Mutating a nanobody against a Campylobacter chaperone

The target is a TorD/DmsD family molecular chaperone from Campylobacter.

Target sequence: MVFKNNSKLQYTALKLLSSSNEDDKLIASDFTSLFLSDVDYVKTPPFASFYLDENKEIYSDNSDKIKQIFVQNNFFSFFNKEPADSLINELLFISFLIKKQDDIILQKFLKEEFFTWFNMWSFDVINKAKTHFYKALTMLMQDFFNQLNTKF

Starting nanobody, numbered sequentially rather than by an antibody scheme: QVQLVESGGGSVQPGGSLRLSCVVSGYTFGINMIGWFRQVPGKGLEWVSGINPKGGNTYYADSVKGRFTISQDNAKNTVYLQMNSLKPEDTAMYYCAASRLLVVEPEMYDYWGKGTQVTVSS

Modelled complex:
């Protein structure tokens, strides 16, 4: 599949990036508040369990389910101290599946385990980010995964 | 190629209710948000609510959360905005819009309806 790169969406995201002259300190501060702060203060925790669990608990049954999917597919992440259903681990697994060209497994994982929470998370990031950098990056992520999903 | 037609606007007293409809037609492949915006004359567009048509997820601005409910009827290709407990500050032109992204920024919406007026006054 060829991803289209001339949409109004890509133009606006690139405009946001080109206007992103925030210094590194502001970008790092926004990253921390969005993703790394203490549980009571983090704005957009990058974990599926937070969005899928009614109590917003990390390390839930969903994390265990994702870990089993990884084991069944012989996928092993360096970030094994992070929940399996963290954004970083799910992105690494998606990358692994793309590289192996396991399109059937990839389509199933995107539909059943990734898009179930990514849409909520990415909407929140775009809405709550203070910097144009994270807004634009997240819009580009939405576009990439939406186009990837339409291949199937 | 996506067409959006709003209806259901009108005048109501404070505390009243209205239901807006947005009939969606055309080629909707790749649309991931149908949203409602509102605009008071002389002011910018304010995002109100949105729905992801495929997944059914709903999103609300804080100013309307608990009072407004967005929903869809896929058989009729229609998105609804049920507006309860209306206040004078809800008076605005309401627009239905469509985006390929799950966003609140009006610049990221490619298709727009012509709007329907909601007036809340005693």
């Amino acid at each position: 599949m060829v991803f289209k790169n001339n949409s109004k969406l890509q133009y606006t995201a690139l405009k946001l990036l080109s206007s992103s002259n925030e210094d590194d300190k502001l970008i790092a501060s926004d990253f921390t508040s969005l993703f790394l702060s203490d549980v009571d203060y983090v704005k957009t925790p990058p974990f599926a369990s937070f969005y899928l669990d009614e109590n917003k608990e990390i390390y839930s049954d969903n994390s265990d389910k994702i870990k089993q999917i990884f084991v069944q597919n012989n996928f092993f992440s360096f970030f094994n101290k992070e929940p399996a259903d963290s954004l970083i681990n799910e992105l690494l697994f998606i990358s692994f599946l793309i590289k192996k060209q396991d399109d059937i497994i990839l389509q199933k994982f995107l539909k059943e385990e990734f898009f179930t929470w990514f849409n909520m998370w990415s909407f929140d990031v775009i809405n709550k980010a203070k910097t144009h950098f994270y807004k634009a990056l997240t819009m580009l992520m939405q576009d990439f995964f939406n186009q990837l999903n339409t291949k199937f | 190629q996506v067409q959006l037609v709003e209806s259901g606007g009108g005048s109501v007293q404070p505390g009243g209710s209205l239901r807006l409809s947005c009939v969606v037609s055309g080629y909707t492949f790749g649309i991931n948000m149908i949203g409602w915006f509102r605009q008071v004359p002389g002011k910018g567009l304010e995002w109100v609510s949105g729905i992801n048509p495929k997944g059914g997820n709903t999103y609300y601005a804080d100013s309307v959360k608990g009072r407004f409910t967005i929903s869809q009827d896929n058989a009729k290709n229609t998105v609804y905005l049920q507006m309860n407990s209306l206040k004078p500050e809800d008076t605005a032109m309401y627009y239905c819009a469509a985006s390929r992204l799950l966003v609140v920024e009006p610049e990221m919406y490619d298709y727009w309806g012509k709007g329907t007026q909601v007036t809340v006054s005693s």

All structures and binding outcomes here are computed predictions, not measurements.

Problem: In the binder's CDR3, L101 rests against target L9, M139 and Q142, while Y109 has no steady partner. What does L101→I + Y109→R do?

Solution: Predicted affinity falls sharply, and the binder cannot be placed reliably. Isoleucine branches nearer the backbone and may fit the leucine's site poorly, though the new charge at 109 could also contribute.

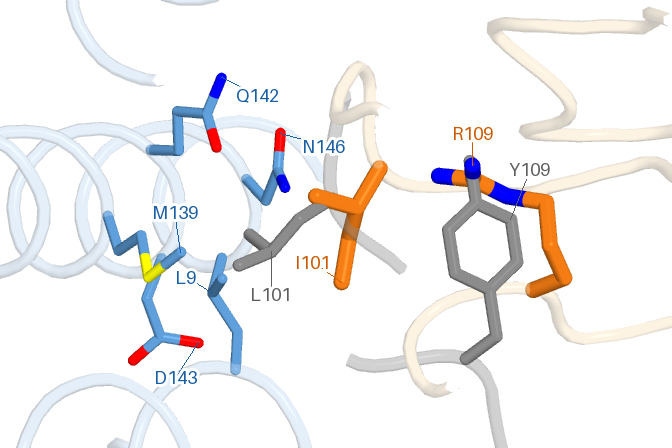
L101→I + Y109→R near target L9, M139 and Q142, with old side chains gray, new ones orange and target residues blue. Dashes in these pictures mark polar contacts in a single prediction; some don't hold up in repeat predictions, and the text doesn't count them.

Problem: Binder Y59 in CDR2 touches target F123, and binder M108 in CDR3 touches target T12 and M139. How does Y59→H + M108→F fare?

Solution: The candidate ranks lower than the parent sequence and has no dependable pose. A smaller, more polar histidine may cover target F123 less well, but this pair cannot separate the two mutations.

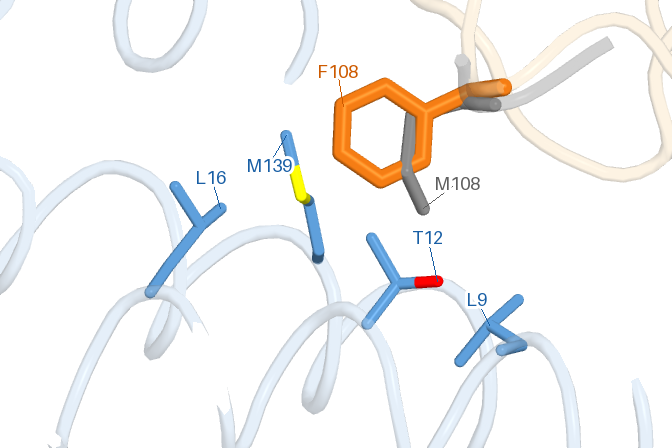
M108→F beside target L9, T12, L16 and M139.

Problem: What follows from L101→N alone, replacing the leucine that meets target L9, M139 and Q142?

Solution: The predicted effect is strongly negative, leaving no trustworthy arrangement of the chains. Asparagine is close to leucine in size, but its short polar side chain probably loses hydrophobic contact without reaching a compensating partner.

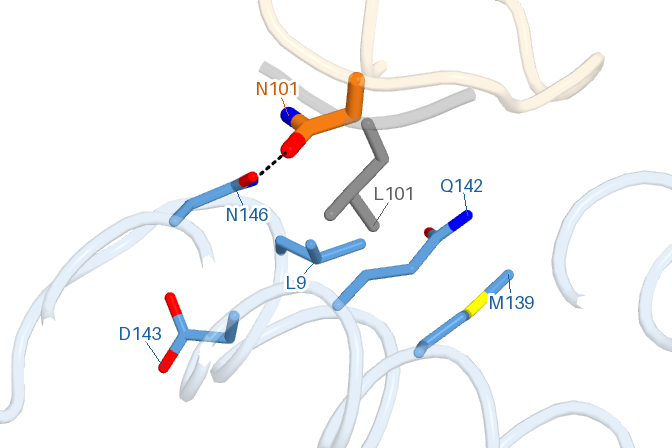
L101→N among target L9, M139, Q142 and D143.

Problem: In CDR3, binder V103 lies against target I126 and M139, and binder E107 grazes target K8. What comes of V103→M + E107→Y?

Solution: The pair is computed to be highly unfavorable, and the binding geometry becomes uncertain. Both side chains grow, so crowding is plausible, although neither can be singled out.

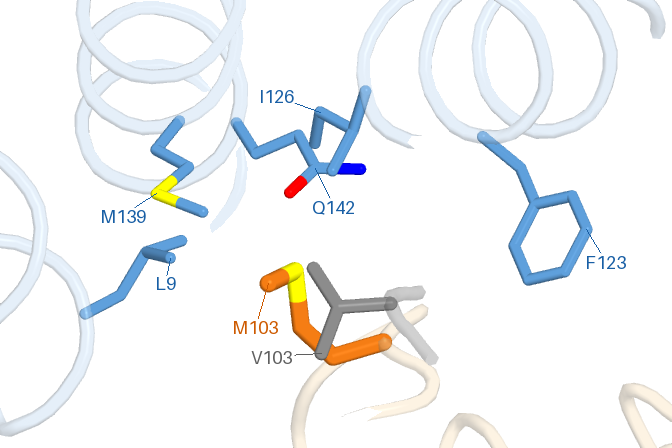
V103→M near target F123, I126 and M139.

Problem: Binder G55 in CDR2 makes no lasting contact, V104 in CDR3 touches target F123, and M108 meets target T12 and M139. Where does G55→Q + V104→T + M108→F rank?

Solution: It ranks about level with the parent sequence, which is retained. Q55 forms a hydrogen bond to target N119, while T104 and F108 keep their predecessors' partners. An added hydrogen bond therefore need not bring a net gain. Since F108 is accommodated here, histidine at 59 becomes the likelier cause of the earlier loss.

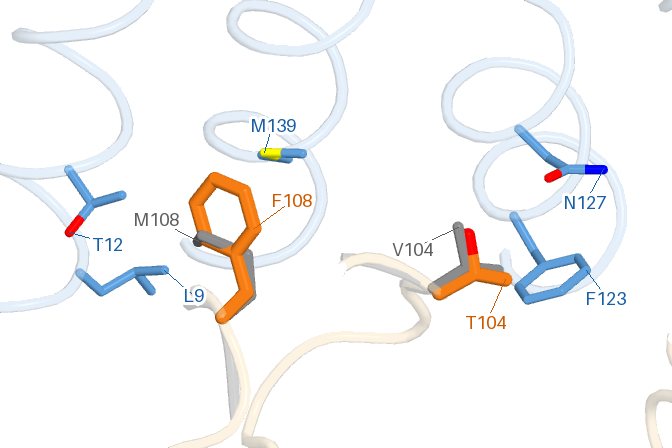
M108→F + V104→T with target T12, F123 and M139.

Problem: Binder M33 in CDR1 and L102 in CDR3 both contact target F123. L102 also touches target N119 and hydrogen-bonds through its backbone to target Q142. What happens with M33→I + L102→H?

Solution: The candidate is predicted to destabilize the complex greatly, and no convincing pose emerges. Both mutations alter the hydrophobic cover around target F123, which may be sensitive to shape and polarity.

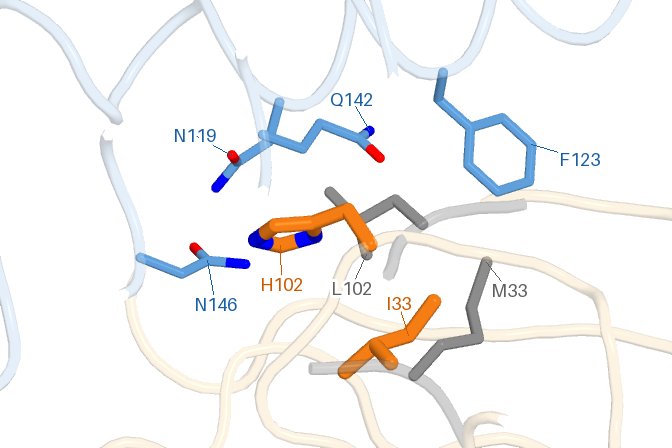
M33→I + L102→H around target N119, F123 and Q142.

Problem: Binder V104 also leans on target F123. What does V104→T do by itself?

Solution: Predicted affinity is essentially unchanged, and the mutation is not kept. T104 still touches the ring, probably because threonine preserves valine's branched shape and one of its methyl groups.

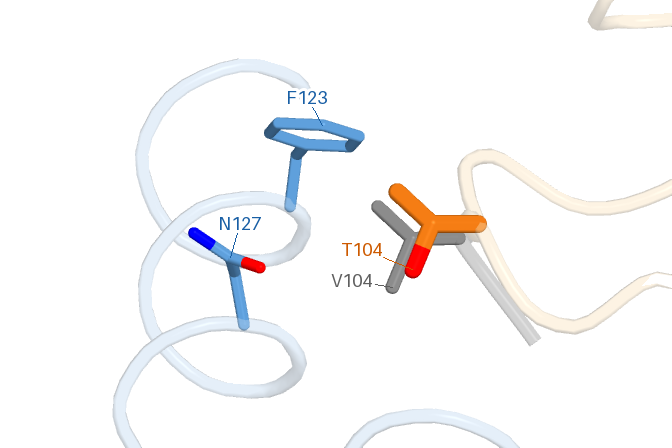
V104→T beside target F123 and N127.

Problem: Binder N32 in CDR1 only brushes target N146, as binder E107 does target K8. How does N32→Y + E107→M compare?

Solution: It ranks far lower, with no reliable placement on the target. The faint original contacts do not explain so large a loss, though a lightly touching position may still lack room for a different side chain.

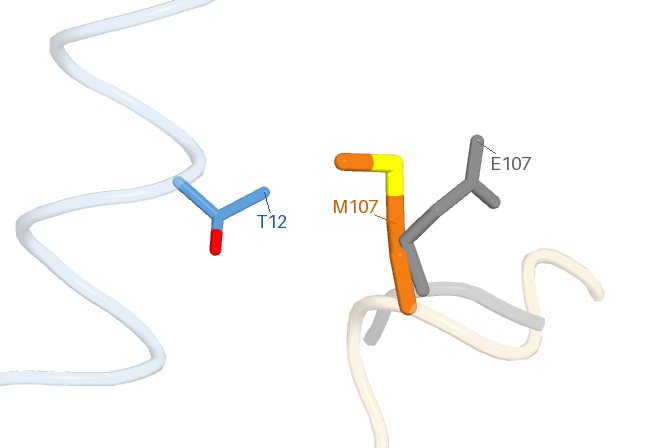
E107→M near target T12.

Problem: Binder E105 in CDR3 forms a salt bridge with target K135, while Y109 has no regular contact. What is the effect of E105→M + Y109→F?

Solution: The predicted effect is neutral, so the parent sequence stays. M105 settles against target I126 and M139, and F109 remains unengaged. Binder R100 gains contact with target L9 and binder L101 with target D143, while V103 loses target M139. Either the salt bridge contributes little or the new packing offsets its loss.

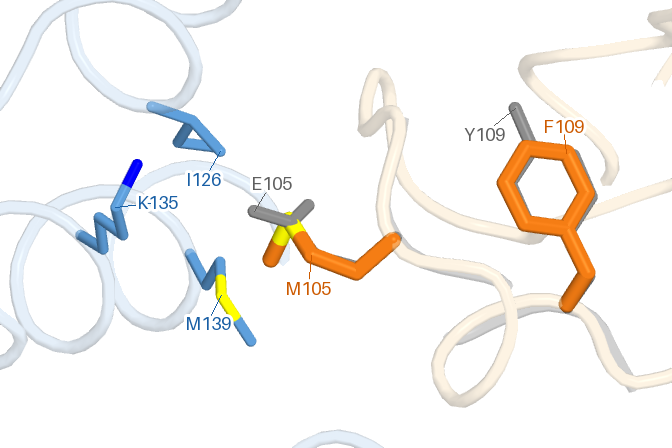
E105→M + Y109→F with target I126, K135 and M139.

Problem: With binder V103 against target I126 and M139, and binder E105 paired with target K135, what does V103→L + E105→K bring?

Solution: The ranking hardly moves, and neither mutation is adopted. L103 holds only target I126, and K105 finds no steady partner. Elsewhere, binder N57 hydrogen-bonds to target N119, Y59 reaches target M120 and V104 reaches target N127. The salt bridge again looks dispensable, although these gains could mask a cost.

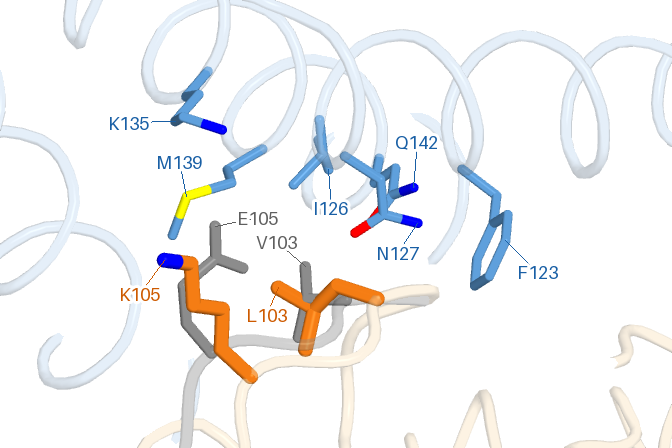
V103→L + E105→K near target I126, N127, K135 and M139.

Problem: What if V103→W alone replaces the valine beside target I126 and M139?

Solution: Predicted affinity drops steeply, and the model yields no credible pose. The neighbors are hydrophobic, but the indole is probably too bulky for the space between them.

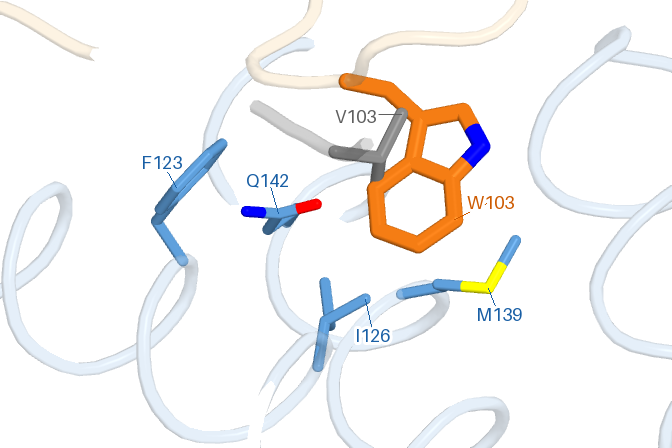
V103→W among target F123, I126, M139 and Q142.

Problem: Binder F29 in CDR1 touches target T150, G55 has no stable partner, and M108 contacts target T12 and M139. How does F29→L + G55→Q + M108→F perform?

Solution: It ranks higher and becomes the parent sequence. L29 and F108 keep the old partners, while Q55 lies against target F115 and hydrogen-bonds to the backbone of target K111. Binder R100 gains a hydrogen bond to target N6 and V104 gains contact with target N127, as V103 loses target M139.

Glutamine's reach may help by extending the interface onto a target loop. However, Q55 and F108 gave no net gain alongside T104, so the credit belongs to the combination.

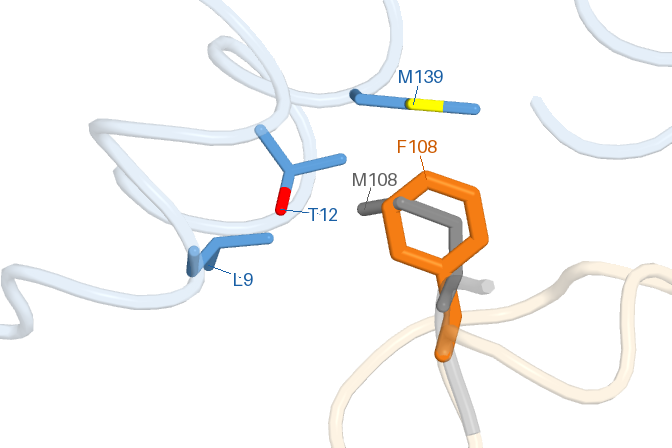
M108→F beside target L9, T12 and M139.

Problem: In the new parent sequence, binder E105 merely skims target I126. What does shortening it through E105→D do?

Solution: The predicted effect is positive, and D105 is carried forward. It makes no steady target contact, so contacts do not explain the gain. Perhaps the shorter side chain keeps its charge clear of a hydrophobic surface.

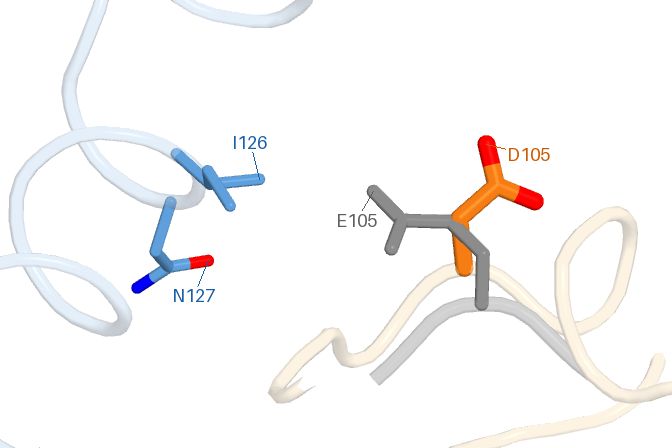
E105→D near target I126 and N127.

Problem: In CDR3, binder R100 now hydrogen-bonds to target N6, and L101 rests on target L9 and M139. What results from R100→F + L101→R?

Solution: Predicted affinity rises, and both mutations join the parent sequence. F100 lies against target L9, and its backbone hydrogen-bonds to target N146. R101 keeps the leucine's contacts, adds hydrogen bonds to target T12 and the backbone of target L9, and forms a salt bridge with target D143. Binder N32 and K54 engage target N146 and N149, respectively, while binder D110 loses a salt bridge to target K8.

Unlike asparagine, arginine seems long enough to cover the hydrophobic patch with its stem and reach polar partners with its tip. Its contribution cannot be separated from that of F100.

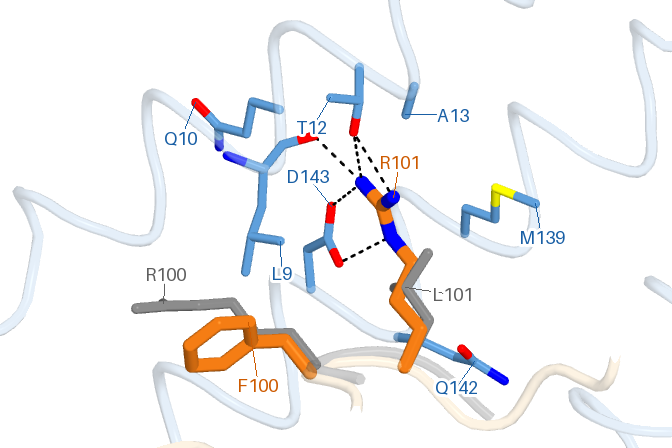
R100→F + L101→R with target L9, T12, M139 and D143.

Problem: Binder L29 touches target T150. In CDR2, K54 lies against target N149 and hydrogen-bonds to its backbone, while N57 contacts target N119 and hydrogen-bonds to it and to the backbone of target T116. What does L29→Y + K54→T + N57→V do?

Solution: The candidate is computed to be very unfavorable and cannot be positioned with confidence. Valine cannot make side-chain hydrogen bonds, and threonine lacks lysine's reach, so CDR2 probably loses its hold. Tyrosine at 29 may also play a part.

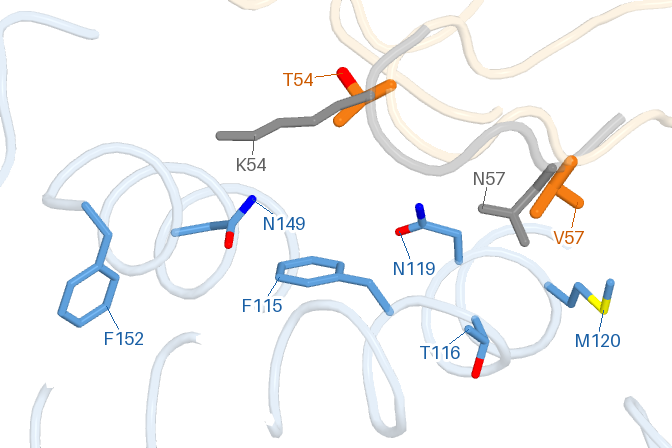
K54→T + N57→V near target T116, N119 and N149.

Problem: Binder K54 engages target N149, and binder R101 spans target L9, T12, M139 and D143. How does K54→N + R101→Y fare?

Solution: Predicted affinity falls. N54 only grazes target N146. Y101 covers the arginine's partners and hydrogen-bonds to target D143 and the backbones of target L9 and A13, but cannot form a salt bridge. Binder N32 and F100 both lose target N146. The tyrosine's contacts apparently do not make up for the missing charge pair and the looser hold around target N146 and N149.

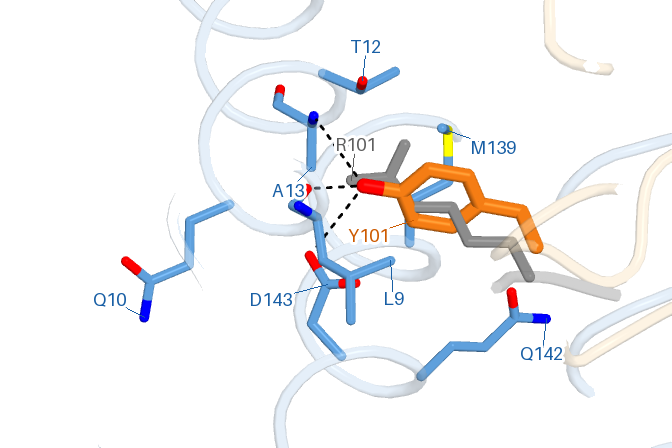
R101→Y among target L9, T12, A13, M139 and D143.

Problem: Binder V103 now rests on target I126 alone. What does V103→L do without an accompanying mutation?

Solution: It is predicted to destabilize the complex severely. L103 makes only glancing contact with target L9, F123 and M139. Binder N32 and F100 lose target N146, and N57 loses its packing against target N119. The larger side chain probably nudges the binder out of place. Leucine was tolerated alongside K105 in the starting sequence, so the room available seems to depend on the surrounding residues.

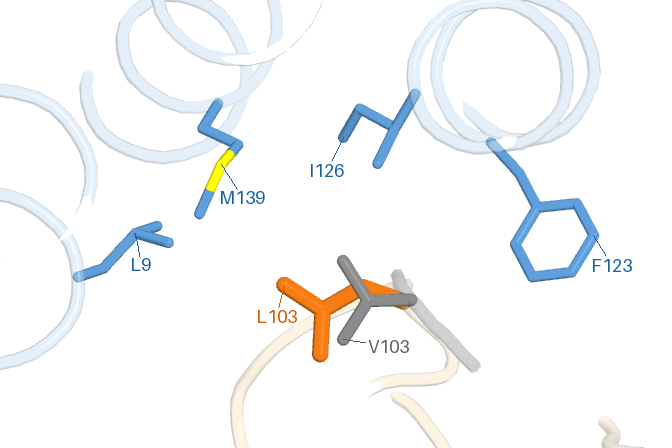
V103→L near target L9, F123, I126 and M139.

Problem: Binder N57 hydrogen-bonds to target T116 and N119. Binder Y59 covers target M120 and F123 and bonds to the backbone of target N119, while binder F100 meets target L9 and N146. What follows from N57→F + Y59→R + F100→M?

Solution: The candidate ranks far lower, and the pose shifts. F57 touches target N119 and M120, R59 touches target F123 and forms a salt bridge with target D124, and M100 has no lasting partner. Binder Q55 and F108 gain contacts, but CDR1 residues L29, G30 and N32 lose theirs with target T150 and N146. The new interactions seem to come at the expense of the binder's overall seating.

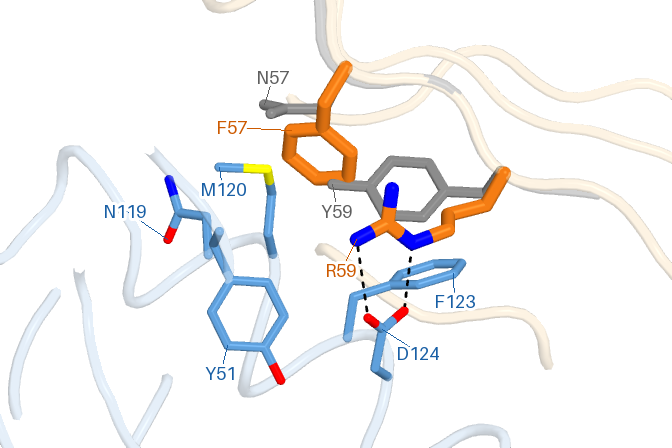
N57→F + Y59→R near target N119, M120, F123 and D124, with the old binder overlaid on the new pose.

The best design overall carries F29→L + G55→Q + R100→F + L101→R + E105→D + M108→F. It ranks far higher than the start, and its interface is predicted with confidence.

Final sequence: QVQLVESGGGSVQPGGSLRLSCVVSGYTLGINMIGWFRQVPGKGLEWVSGINPKQGNTYYADSVKGRFTISQDNAKNTVYLQMNSLKPEDTAMYYCAASFRLVVDPEFYDYWGKGTQVTVSS

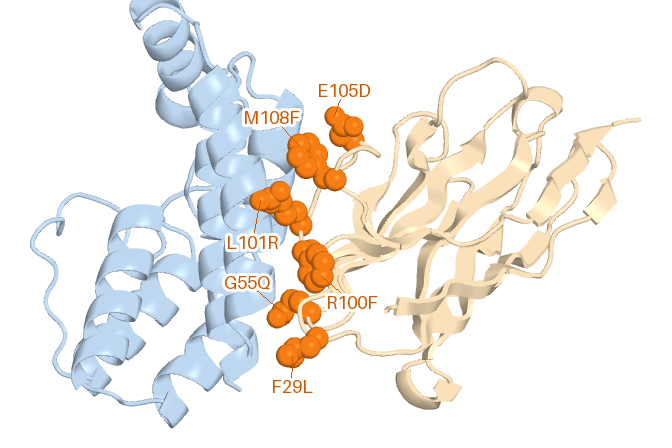
The whole final complex, with the target pale blue, the binder pale orange and side chains that differ from the start as orange spheres.

The predictions favor a binder that surrounds target F123 with hydrophobic and aromatic side chains, here M33, framework W47, Y59, L102 and V104, with threonine tolerated at 104. A compact valine at binder 103 suits target I126, and phenylalanine at 108 fits against target M139. Phenylalanine at 100 together with arginine at 101 is favored, covering target L9 and M139 while reaching target T12 and D143.

Around this core, the predictions favor hydrogen-bonding side chains in CDR2: K54 toward target N149, Q55 toward target K111, and N57 toward target T116 and N119. CDR1 should stay seated on target N146 and T150, and binder 105 does well as a short aspartate with no salt bridge. They argue against bulk at 103, a short polar residue at 101, and combinations that put histidine beside target F123 or trade the contacts around target N146 for new ones elsewhere.